Swapping side chains on a minibinder for a Siphonobacter response regulator

The starting design is a 94-residue minibinder that lays its third strand alongside a strand of the target, a two-component system response regulator from Siphonobacter, possibly just one domain of it. All the structures and outcomes here come from computation, not from an assay.

Target: MKKPLDFVLLMAEDDSDDQDLFKDALAHYYDPVKLRFVADGEECCDYLKRKGHYANPESSPRPDLILLDLNMPRKNGKEVLSEIKADDSLKSIPVIVFTTSRSPSDIQEAYQLGSNSYMVKPNSFRETLDLIQQLAGFWFTAAELPD

Starting binder: RRPVADAPRRRITLEEDEEGNISRFVQEDREGNRVEIYLPPPRPGEPERERKPEYEHRAQYLQAAIEAAKDPAERERLKAELERLKDEVRRRFQ

Predicted starting complex, target first:
């Protein structure tokens, strides 16, 4: 059987235009994927630790995959990644760094901190669709795109 | 009436670092739309980390090899290997 209909994707991204671009592209192919957003690193950690507004697992379900921008206010993505991978209850959640940086030091540090992949943010709707195809082919597993 | 050429072509390139390790996956269509994924170097001598970047990197390598393969039998063998990898990932996320 394919991946269950309740696959949850959490995107930690401070730019609302980037959030909207990804949301629209994901909906194009993968209606069953539940997409949630947090707008900075502190909010991301609150979501994962079920603090405050995120206490209810029905409205804030545990993610099956996290897309994590490195450049976020208050708590940056490397700090978030480090916290996730240091927490025994969270470290099993795969994290993909999803950022504009192509810096070798950012890439190396993300992997040292435990990132599962490092993807460069697309600039367009079409590039975003293509990236989602790569995510689905590996991470979503139960919701393969039609060929 | 010529079939099939194919759906819009995408080229998949696996780039190597200075040590010959695959370090970057690039998928590009004819209009220049790109997906870029950076891969870690292999870690010599370290125990295998479970279910981490290795599966994604294997999948990306196989997808590139399928695209480049000219022999239909080799292409089908590579597709079967990719399906086995997907099945392993599927079991681990149950």
């Amino acid at each position: 059987m394919k991946k269950p209909l309740d696959f949850v994707l959490l995107m930690a991204e401070d730019d609302s235009d980037d959030q909207d671009l990804f949301k629209d592209a994901l909906a194009h192919y993968y209606d069953p994927v539940k997409l949630r957003f947090v707008a900075d690193g502190e909010e991301c950690c609150d979501y994962l630790k079920r603090k405050g507004h995120y206490a209810n697992p029905e409205s804030s379900p545990r993610p099956d995959l996290i897309l994590l921008d490195l450049n976020m206010p208050r708590k940056n993505g490397k700090e978030v990644l480090s916290e996730i991978k240091a927490d025994d209850s969270l470290k099993s959640i795969p994290v993909i760094v999803f950022t504009t940086s192509r810096s070798p030091s950012d890439i190396q540090e993300a992997y040292q901190l435990g990132s599962n992949s490092y993807m460069v943010k697309p600039n367009s709707f079409r590039e975003t669709l293509d990236l989602i195809q790569q995510l689905a082919g590996f991470w979503f597993t139960a919701a393969e795109l039609p060929d | 009436r010529r079939p099939v050429a194919d759906a819009p072509r995408r080229r998949i390139t696996l780039e190597e670092d200075e040590e010959g390790n695959i370090s970057r996956f690039v998928q590009e269509d004819r209009e220049g739309n790109r997906v870029e994924i950076y891969l870690p170097p292999p870690r010599p001598g370290e125990p295998e980390r479970e279910r981490k970047p290795e599966y994604e990197h294997r999948a990306q390598y196989l997808q590139a090899a399928i695209e480049a393969a000219k022999d239909p039998a080799e292409r089908e063998r590579l597709k079967a290997e990719l399906e086995r990898l997907k099945d392993e990932v599927r079991r681990r996320f149950q």

The binder's Glu36 and Tyr38 form backbone hydrogen bonds with the target's Val120 and Tyr118, and Glu36 also makes a salt bridge with the target's Arg102. The binder's two helices rest against the target's Phe138 and Trp139. Each design below makes its swaps in the baseline, the best binder so far, and is compared with it.

Does His57Val compromise recognition of the target? Yes, predicted recognition is badly compromised. His57, in the binder's first helix, only grazes the target's Tyr111, yet with valine the complex cannot be modelled reliably. So faint a contact does not explain the loss, though valine, branched next to the backbone, may suit the helix poorly.

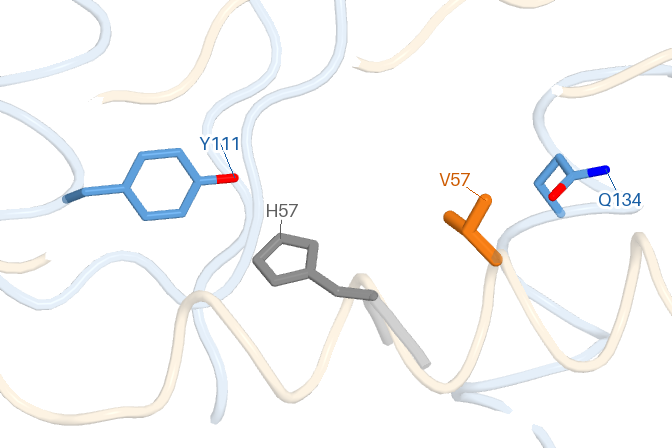
His57Val near the target's Tyr111 and Gln134, with the variant overlaid on the earlier pose, the old side chain gray, the new one orange and target residues blue. These views use one predicted model apiece and draw its polar contacts as dashes; some don't hold up in repeat predictions, and the text doesn't count them.

Do Glu36Ser and Phe93Asn together reduce the binder's hold? Yes, the predicted hold is far weaker, and no dependable pose emerges. Serine lacks the charge to pair with the target's Arg102, while asparagine replaces a ring in the binder's second helix that rests on the target's Pro94 and Trp139. Either swap could be responsible.

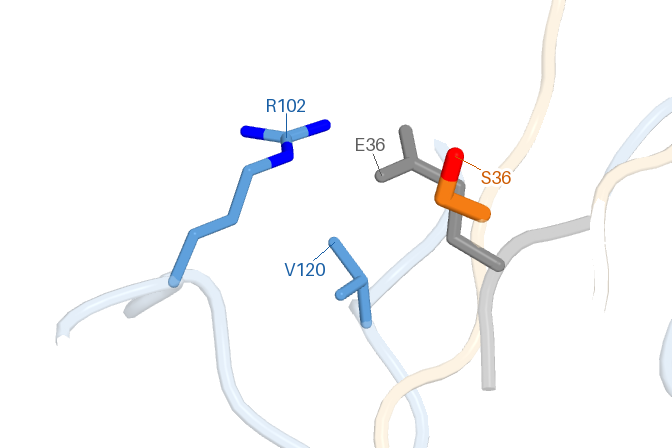
Glu36Ser by the target's Arg102 and Val120, with the variant overlaid on the earlier pose.

Say we put Phe93Met into the binder: gain, loss or no real change? A predicted loss. Methionine still meets the target's Trp139 but gives up Pro94, and the binder's Tyr38 comes off the target's Arg102. A flexible chain probably covers this patch less well than a flat ring.

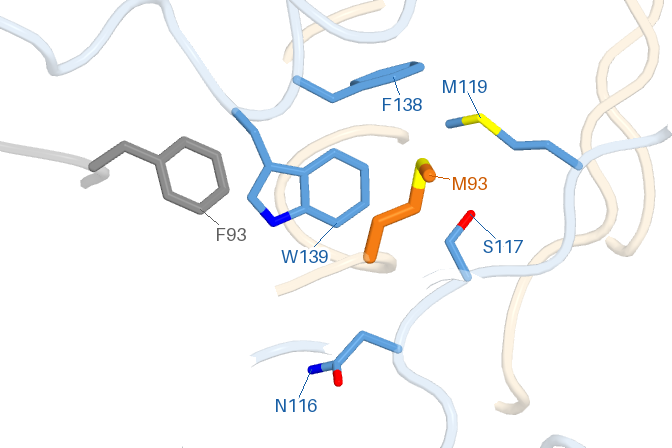
Phe93Met near the target's Phe138 and Trp139, with the old binder overlaid on the new pose.

Does the design with Gly32Asn and Ile37Val bind less well than the baseline? No, it is predicted to bind about as well, and neither swap is kept. Both lie in the binder's third strand. Asparagine, like glycine, just brushes the target's Glu127, and valine keeps isoleucine's contact with the target's Met119. The pose moves, trading some contacts for others.

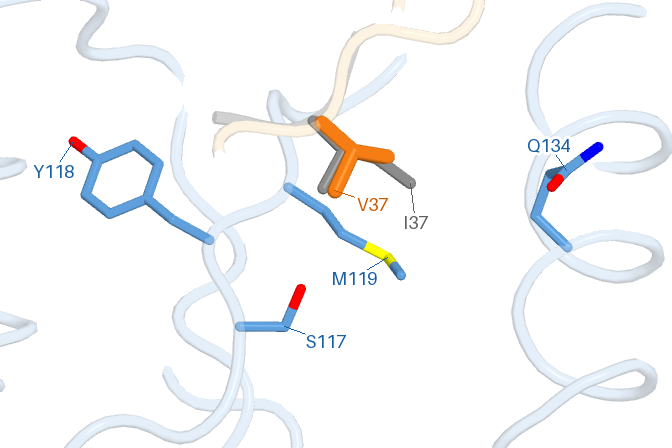
Ile37Val beside the target's Tyr118, Met119 and Gln134.

Does Phe93Leu compromise recognition? Yes, predicted recognition suffers. Leucine only skims the target's Asn116, Ser117 and Trp139, and as the binder shifts, its Glu56 loses a hydrogen bond to Ser117. With methionine also falling short, being hydrophobic seems insufficient here, and the ring's shape probably matters.

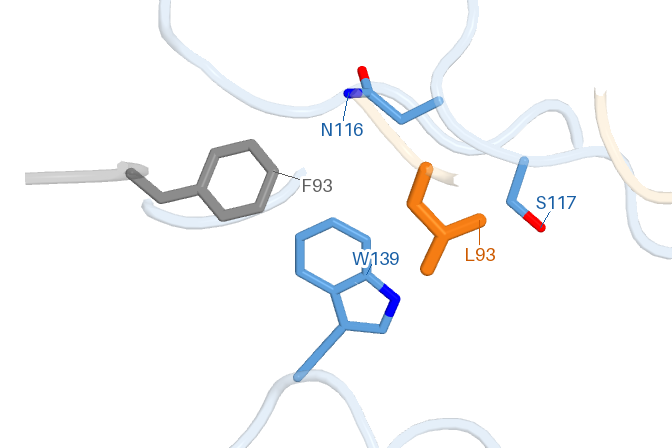
Phe93Leu near the target's Asn116, Ser117 and Trp139, with the old binder overlaid on the new pose.

Do Val35Ile and Tyr55Arg loosen the binder's hold? Yes, the predicted hold is reduced, and the binder's placement becomes uncertain. Val35, in the third strand, sits against the target's Asp130 and Leu131, and Tyr55, in the first helix, against its Phe138. Extra bulk at the former or a charge at the latter might interfere, but this design cannot separate them.

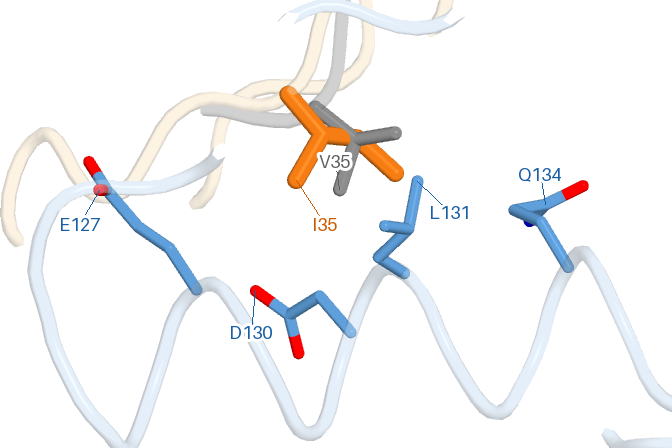
Val35Ile among the target's Glu127, Asp130, Leu131 and Gln134.

Say we introduce Lys52Leu and His57Met: which way does binding go? Toward a large predicted gain, and this design becomes the baseline. In the binder's first helix, Lys52 lies near the target's like-charged Lys85, whereas leucine nestles against the target's Ala142. Met57 reaches the target's Phe138, and in the shifted pose so do the binder's Phe25 and Ile37. Relieving repulsion and burying more nonpolar surface plausibly both help, though neither swap can claim the credit alone.

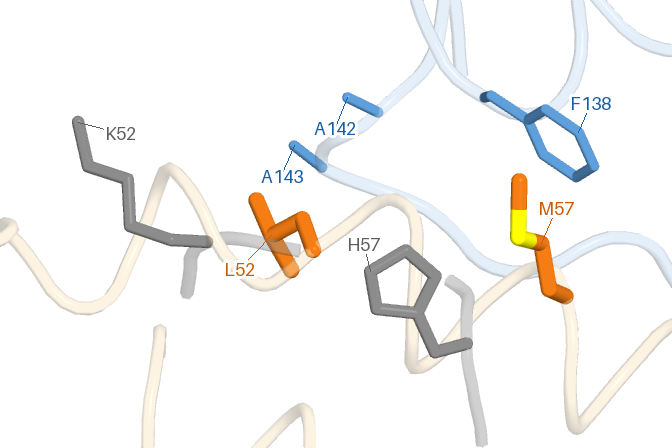
Lys52Leu and His57Met by the target's Phe138, Ala142 and Ala143, with the old binder overlaid on the new pose.

Does the design with Glu56Phe and Lys86Arg bind less well than this baseline? No, predicted binding is much the same, and the swaps are left behind. In the binder's first helix, Phe56 extends glutamate's contact with the target's Phe138 to Gln134 and Gly137, but the binder's Phe25 leaves Phe138, perhaps cancelling any benefit. Position 86, in the second helix, has no lasting target contact with either residue.

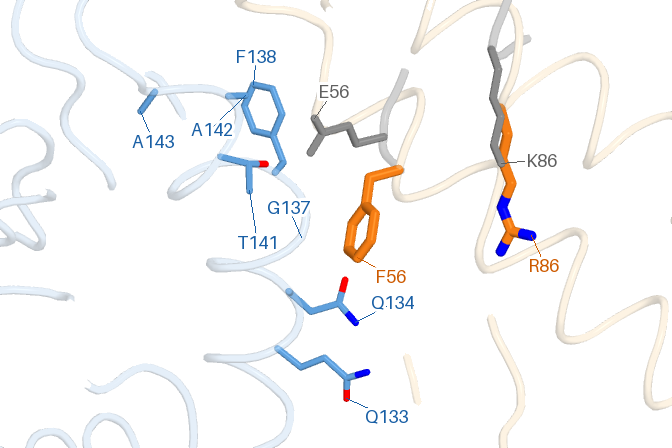
Glu56Phe and Lys86Arg, shown with the target's Gln134, Gly137, Phe138 and nearby residues.

Does Pro40Tyr compromise recognition? Yes, severely in the prediction, which yields no trustworthy pose. Pro40, in the loop after the binder's third strand, tucks against the target's Tyr111 and Asn116. Tyrosine may be too large for that spot, and it also removes proline's restraint on the backbone.

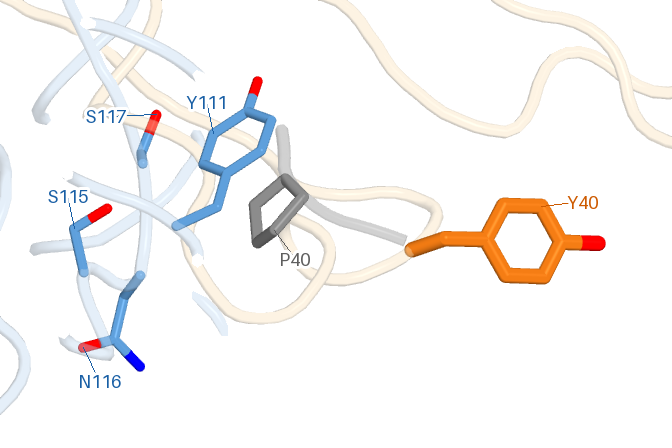
Pro40Tyr near the target's Tyr111 and Asn116, with the variant overlaid on the earlier pose.

Does Glu36Gln reduce the binder's hold? Yes, the predicted hold drops sharply. Glutamine preserves the backbone hydrogen bond and packing with the target's Val120 but loses the salt bridge to its Arg102. The binder's Phe25 and Ile37 also slip off the target's Phe138. Since the two side chains are nearly the same shape, the negative charge is probably what counts, which fits the earlier result with serine.

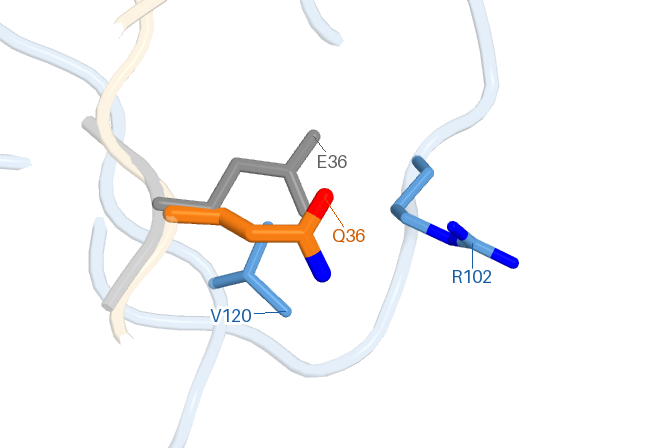
Glu36Gln beside the target's Arg102 and Val120.

Say we make Asp29Ala: gain, loss or no real change? No real change is predicted, so the baseline stands. Asp29, in the binder's second strand, lies close to the target's Asp130, which alanine hardly reaches. The like charges evidently cost little, perhaps because water screens them.

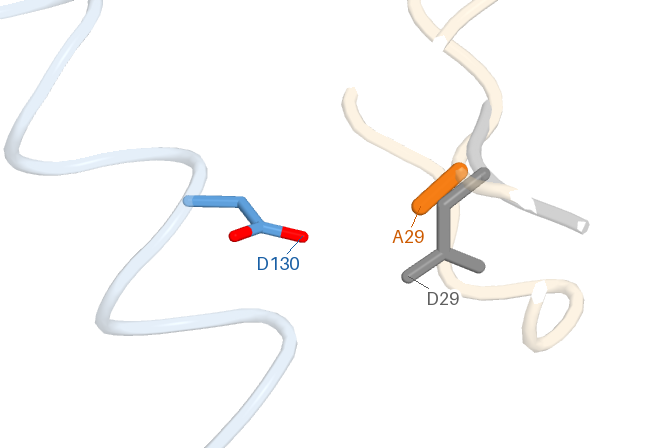
Asp29Ala next to the target's Asp130.

Does the design with Ile37Phe and Leu52Trp bind less well than the baseline? Yes, far less well by prediction. The binder's Ile37 fits against the target's Met119, Leu131 and Phe138, whereas phenylalanine meets Met119 and Gln134. Trp52 gives up leucine's contact with the target's Ala142 and finds no stable replacement. The pose shifts, suggesting that at least one of these aromatics is too bulky.

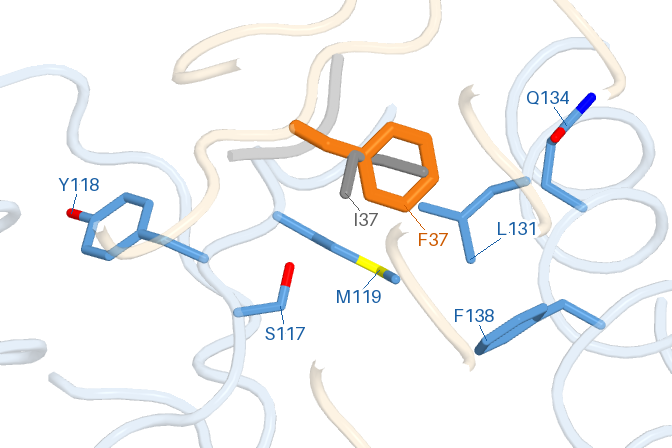
Ile37Phe among the target's Met119, Leu131, Gln134 and Phe138.

Does Glu50Leu compromise recognition? No, predicted recognition improves, and this design becomes the baseline. In the binder's first helix, glutamate only grazes the target's Asn116, and leucine lightly touches Pro94, Asn116 and Trp139. More happens nearby: the binder's Arg49 gains hydrogen bonds to the backbone of the target's Ser92 and Ala142, and the binder's Pro47 settles on the target's Asp147. Leucine may help chiefly by seating its neighbours.

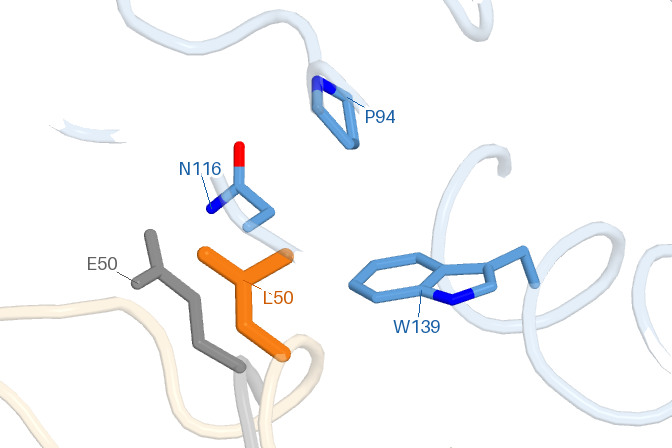
Glu50Leu near the target's Pro94, Asn116 and Trp139.

Do Leu39Phe and Leu50Thr weaken the binder's hold? Yes, the predicted hold is much reduced. Phe39, ending the binder's third strand, keeps the backbone hydrogen bond to the target's Tyr111 and adds contact with Ser117 and Phe138. Thr50, however, loses steady touch with the target, the binder's Arg49 lets go of the target's Ser92, and the binder's Phe25 leaves Phe138. Either swap may be behind the decline.

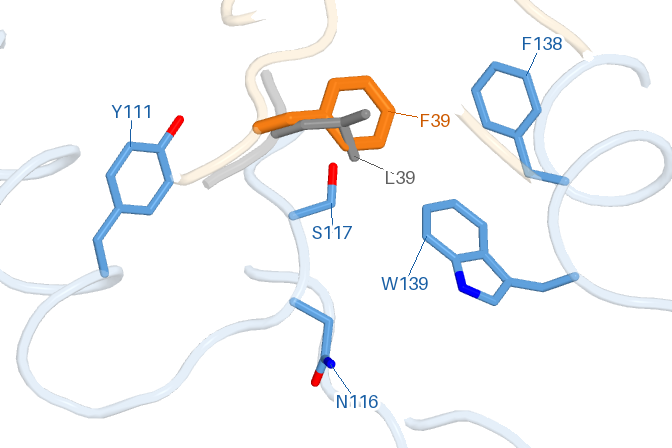
Leu39Phe near the target's Tyr111, Ser117 and Phe138.

Say we try Leu50Ile: what happens to binding? A loss is predicted. Isoleucine packs more closely than leucine on the target's Pro94 and Trp139, but the binder's Arg49 loses its hydrogen bonds to the backbone of the target's Ala142 and Leu145, and the binder's Pro53 leaves Ala142. Branching nearer the backbone may unsettle this end of the helix, outweighing the closer contact.

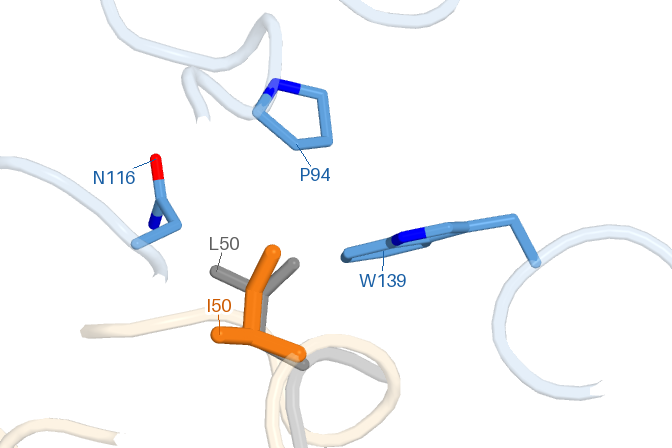
Leu50Ile by the target's Pro94, Asn116 and Trp139.

Does the design with Leu50Val and Leu52Ile bind less well than the baseline? Yes, predicted binding is weaker. Val50 only skims the target's Asn116 and Trp139, while Ile52 trades leucine's packing on the target's Thr141 and Ala142 for glancing contact with Phe138 and Ala143. The binder's Arg49 loses the same hydrogen bonds as with Ile50, consistent with a preference for leucine's shape, although both swaps may contribute.

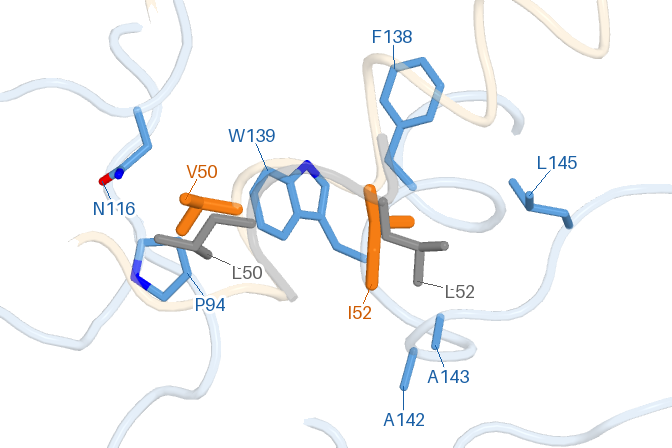
Leu50Val and Leu52Ile near the target's Asn116, Phe138, Trp139 and Ala143.

Do Arg34His and Pro53Val compromise recognition? Yes, predicted recognition declines. In the binder's third strand, histidine replaces a like-charge encounter with the target's Arg102 by hydrogen bonds to Arg102 and Glu127, which looks favorable. In the first helix, valine keeps proline's contacts with the target's Phe138 and Trp139 but loses Ala142. That might be the cost, but neither swap is tested alone.

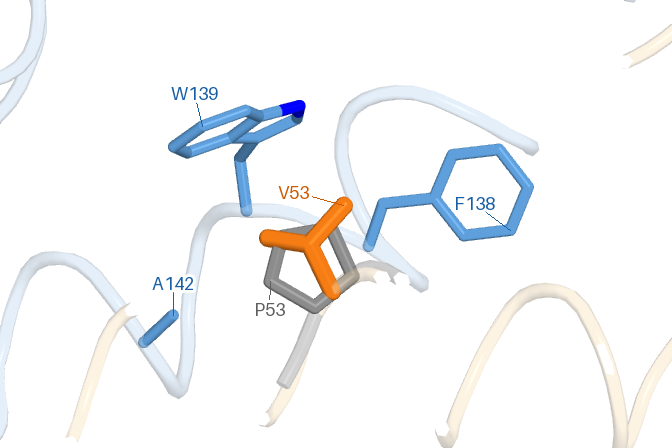
Pro53Val against the target's Phe138, Trp139 and Ala142.

Do Leu39Asp and Leu52Phe reduce the binder's hold? Yes, the predicted hold falls steeply, with no reliable pose. The binder's Leu39 bonds to the target's Tyr111 through its backbone, and aspartate would bring a charge near aromatic surface. Phenylalanine may overfill Leu52's place on the target's Thr141 and Ala142. Which matters more is unresolved.

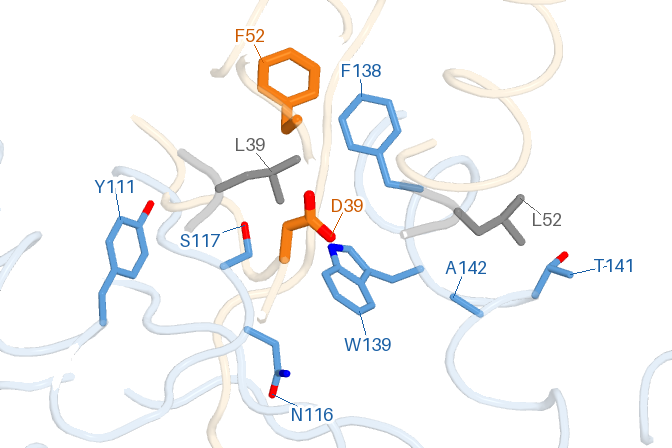
Leu39Asp and Leu52Phe near the target's Tyr111, Thr141 and Ala142, with the variant overlaid on the earlier pose.

The best design overall carries Glu50Leu, Lys52Leu and His57Met. It is predicted to bind far better than the start, with a confidently modelled interface.

Final binder: RRPVADAPRRRITLEEDEEGNISRFVQEDREGNRVEIYLPPPRPGEPERLRLPEYEMRAQYLQAAIEAAKDPAERERLKAELERLKDEVRRRFQ

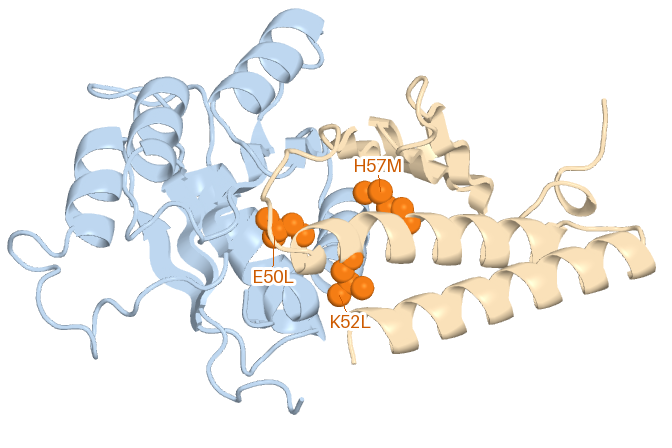
The final complex, with the target pale blue, the binder pale orange and the side chains that differ from the start as orange spheres.

So what does this target want from a binder? The predictions favor a strand paired with the target's Tyr118 and Val120, with glutamate at binder position 36 to meet the target's Arg102 and proline at 40 against its Tyr111 and Asn116. They also favor nonpolar cover for the target's Phe138 and the surface around Ala142, supplied by the binder's Phe25, Ile37, Leu52, Pro53 and Met57. At binder position 50, leucine fares best, apparently letting Arg49 bond to the target's backbone. In the starting design, position 93 prefers phenylalanine to methionine or leucine.

The predictions argue against neutralizing the binder's Glu36, enlarging Pro40, or putting side chains that branch next to the backbone at 50 or 57. Aromatics at binder positions 37 and 52 also look risky, though they appear only in paired swaps. Throughout, an added contact is worth little if neighbouring residues lose theirs.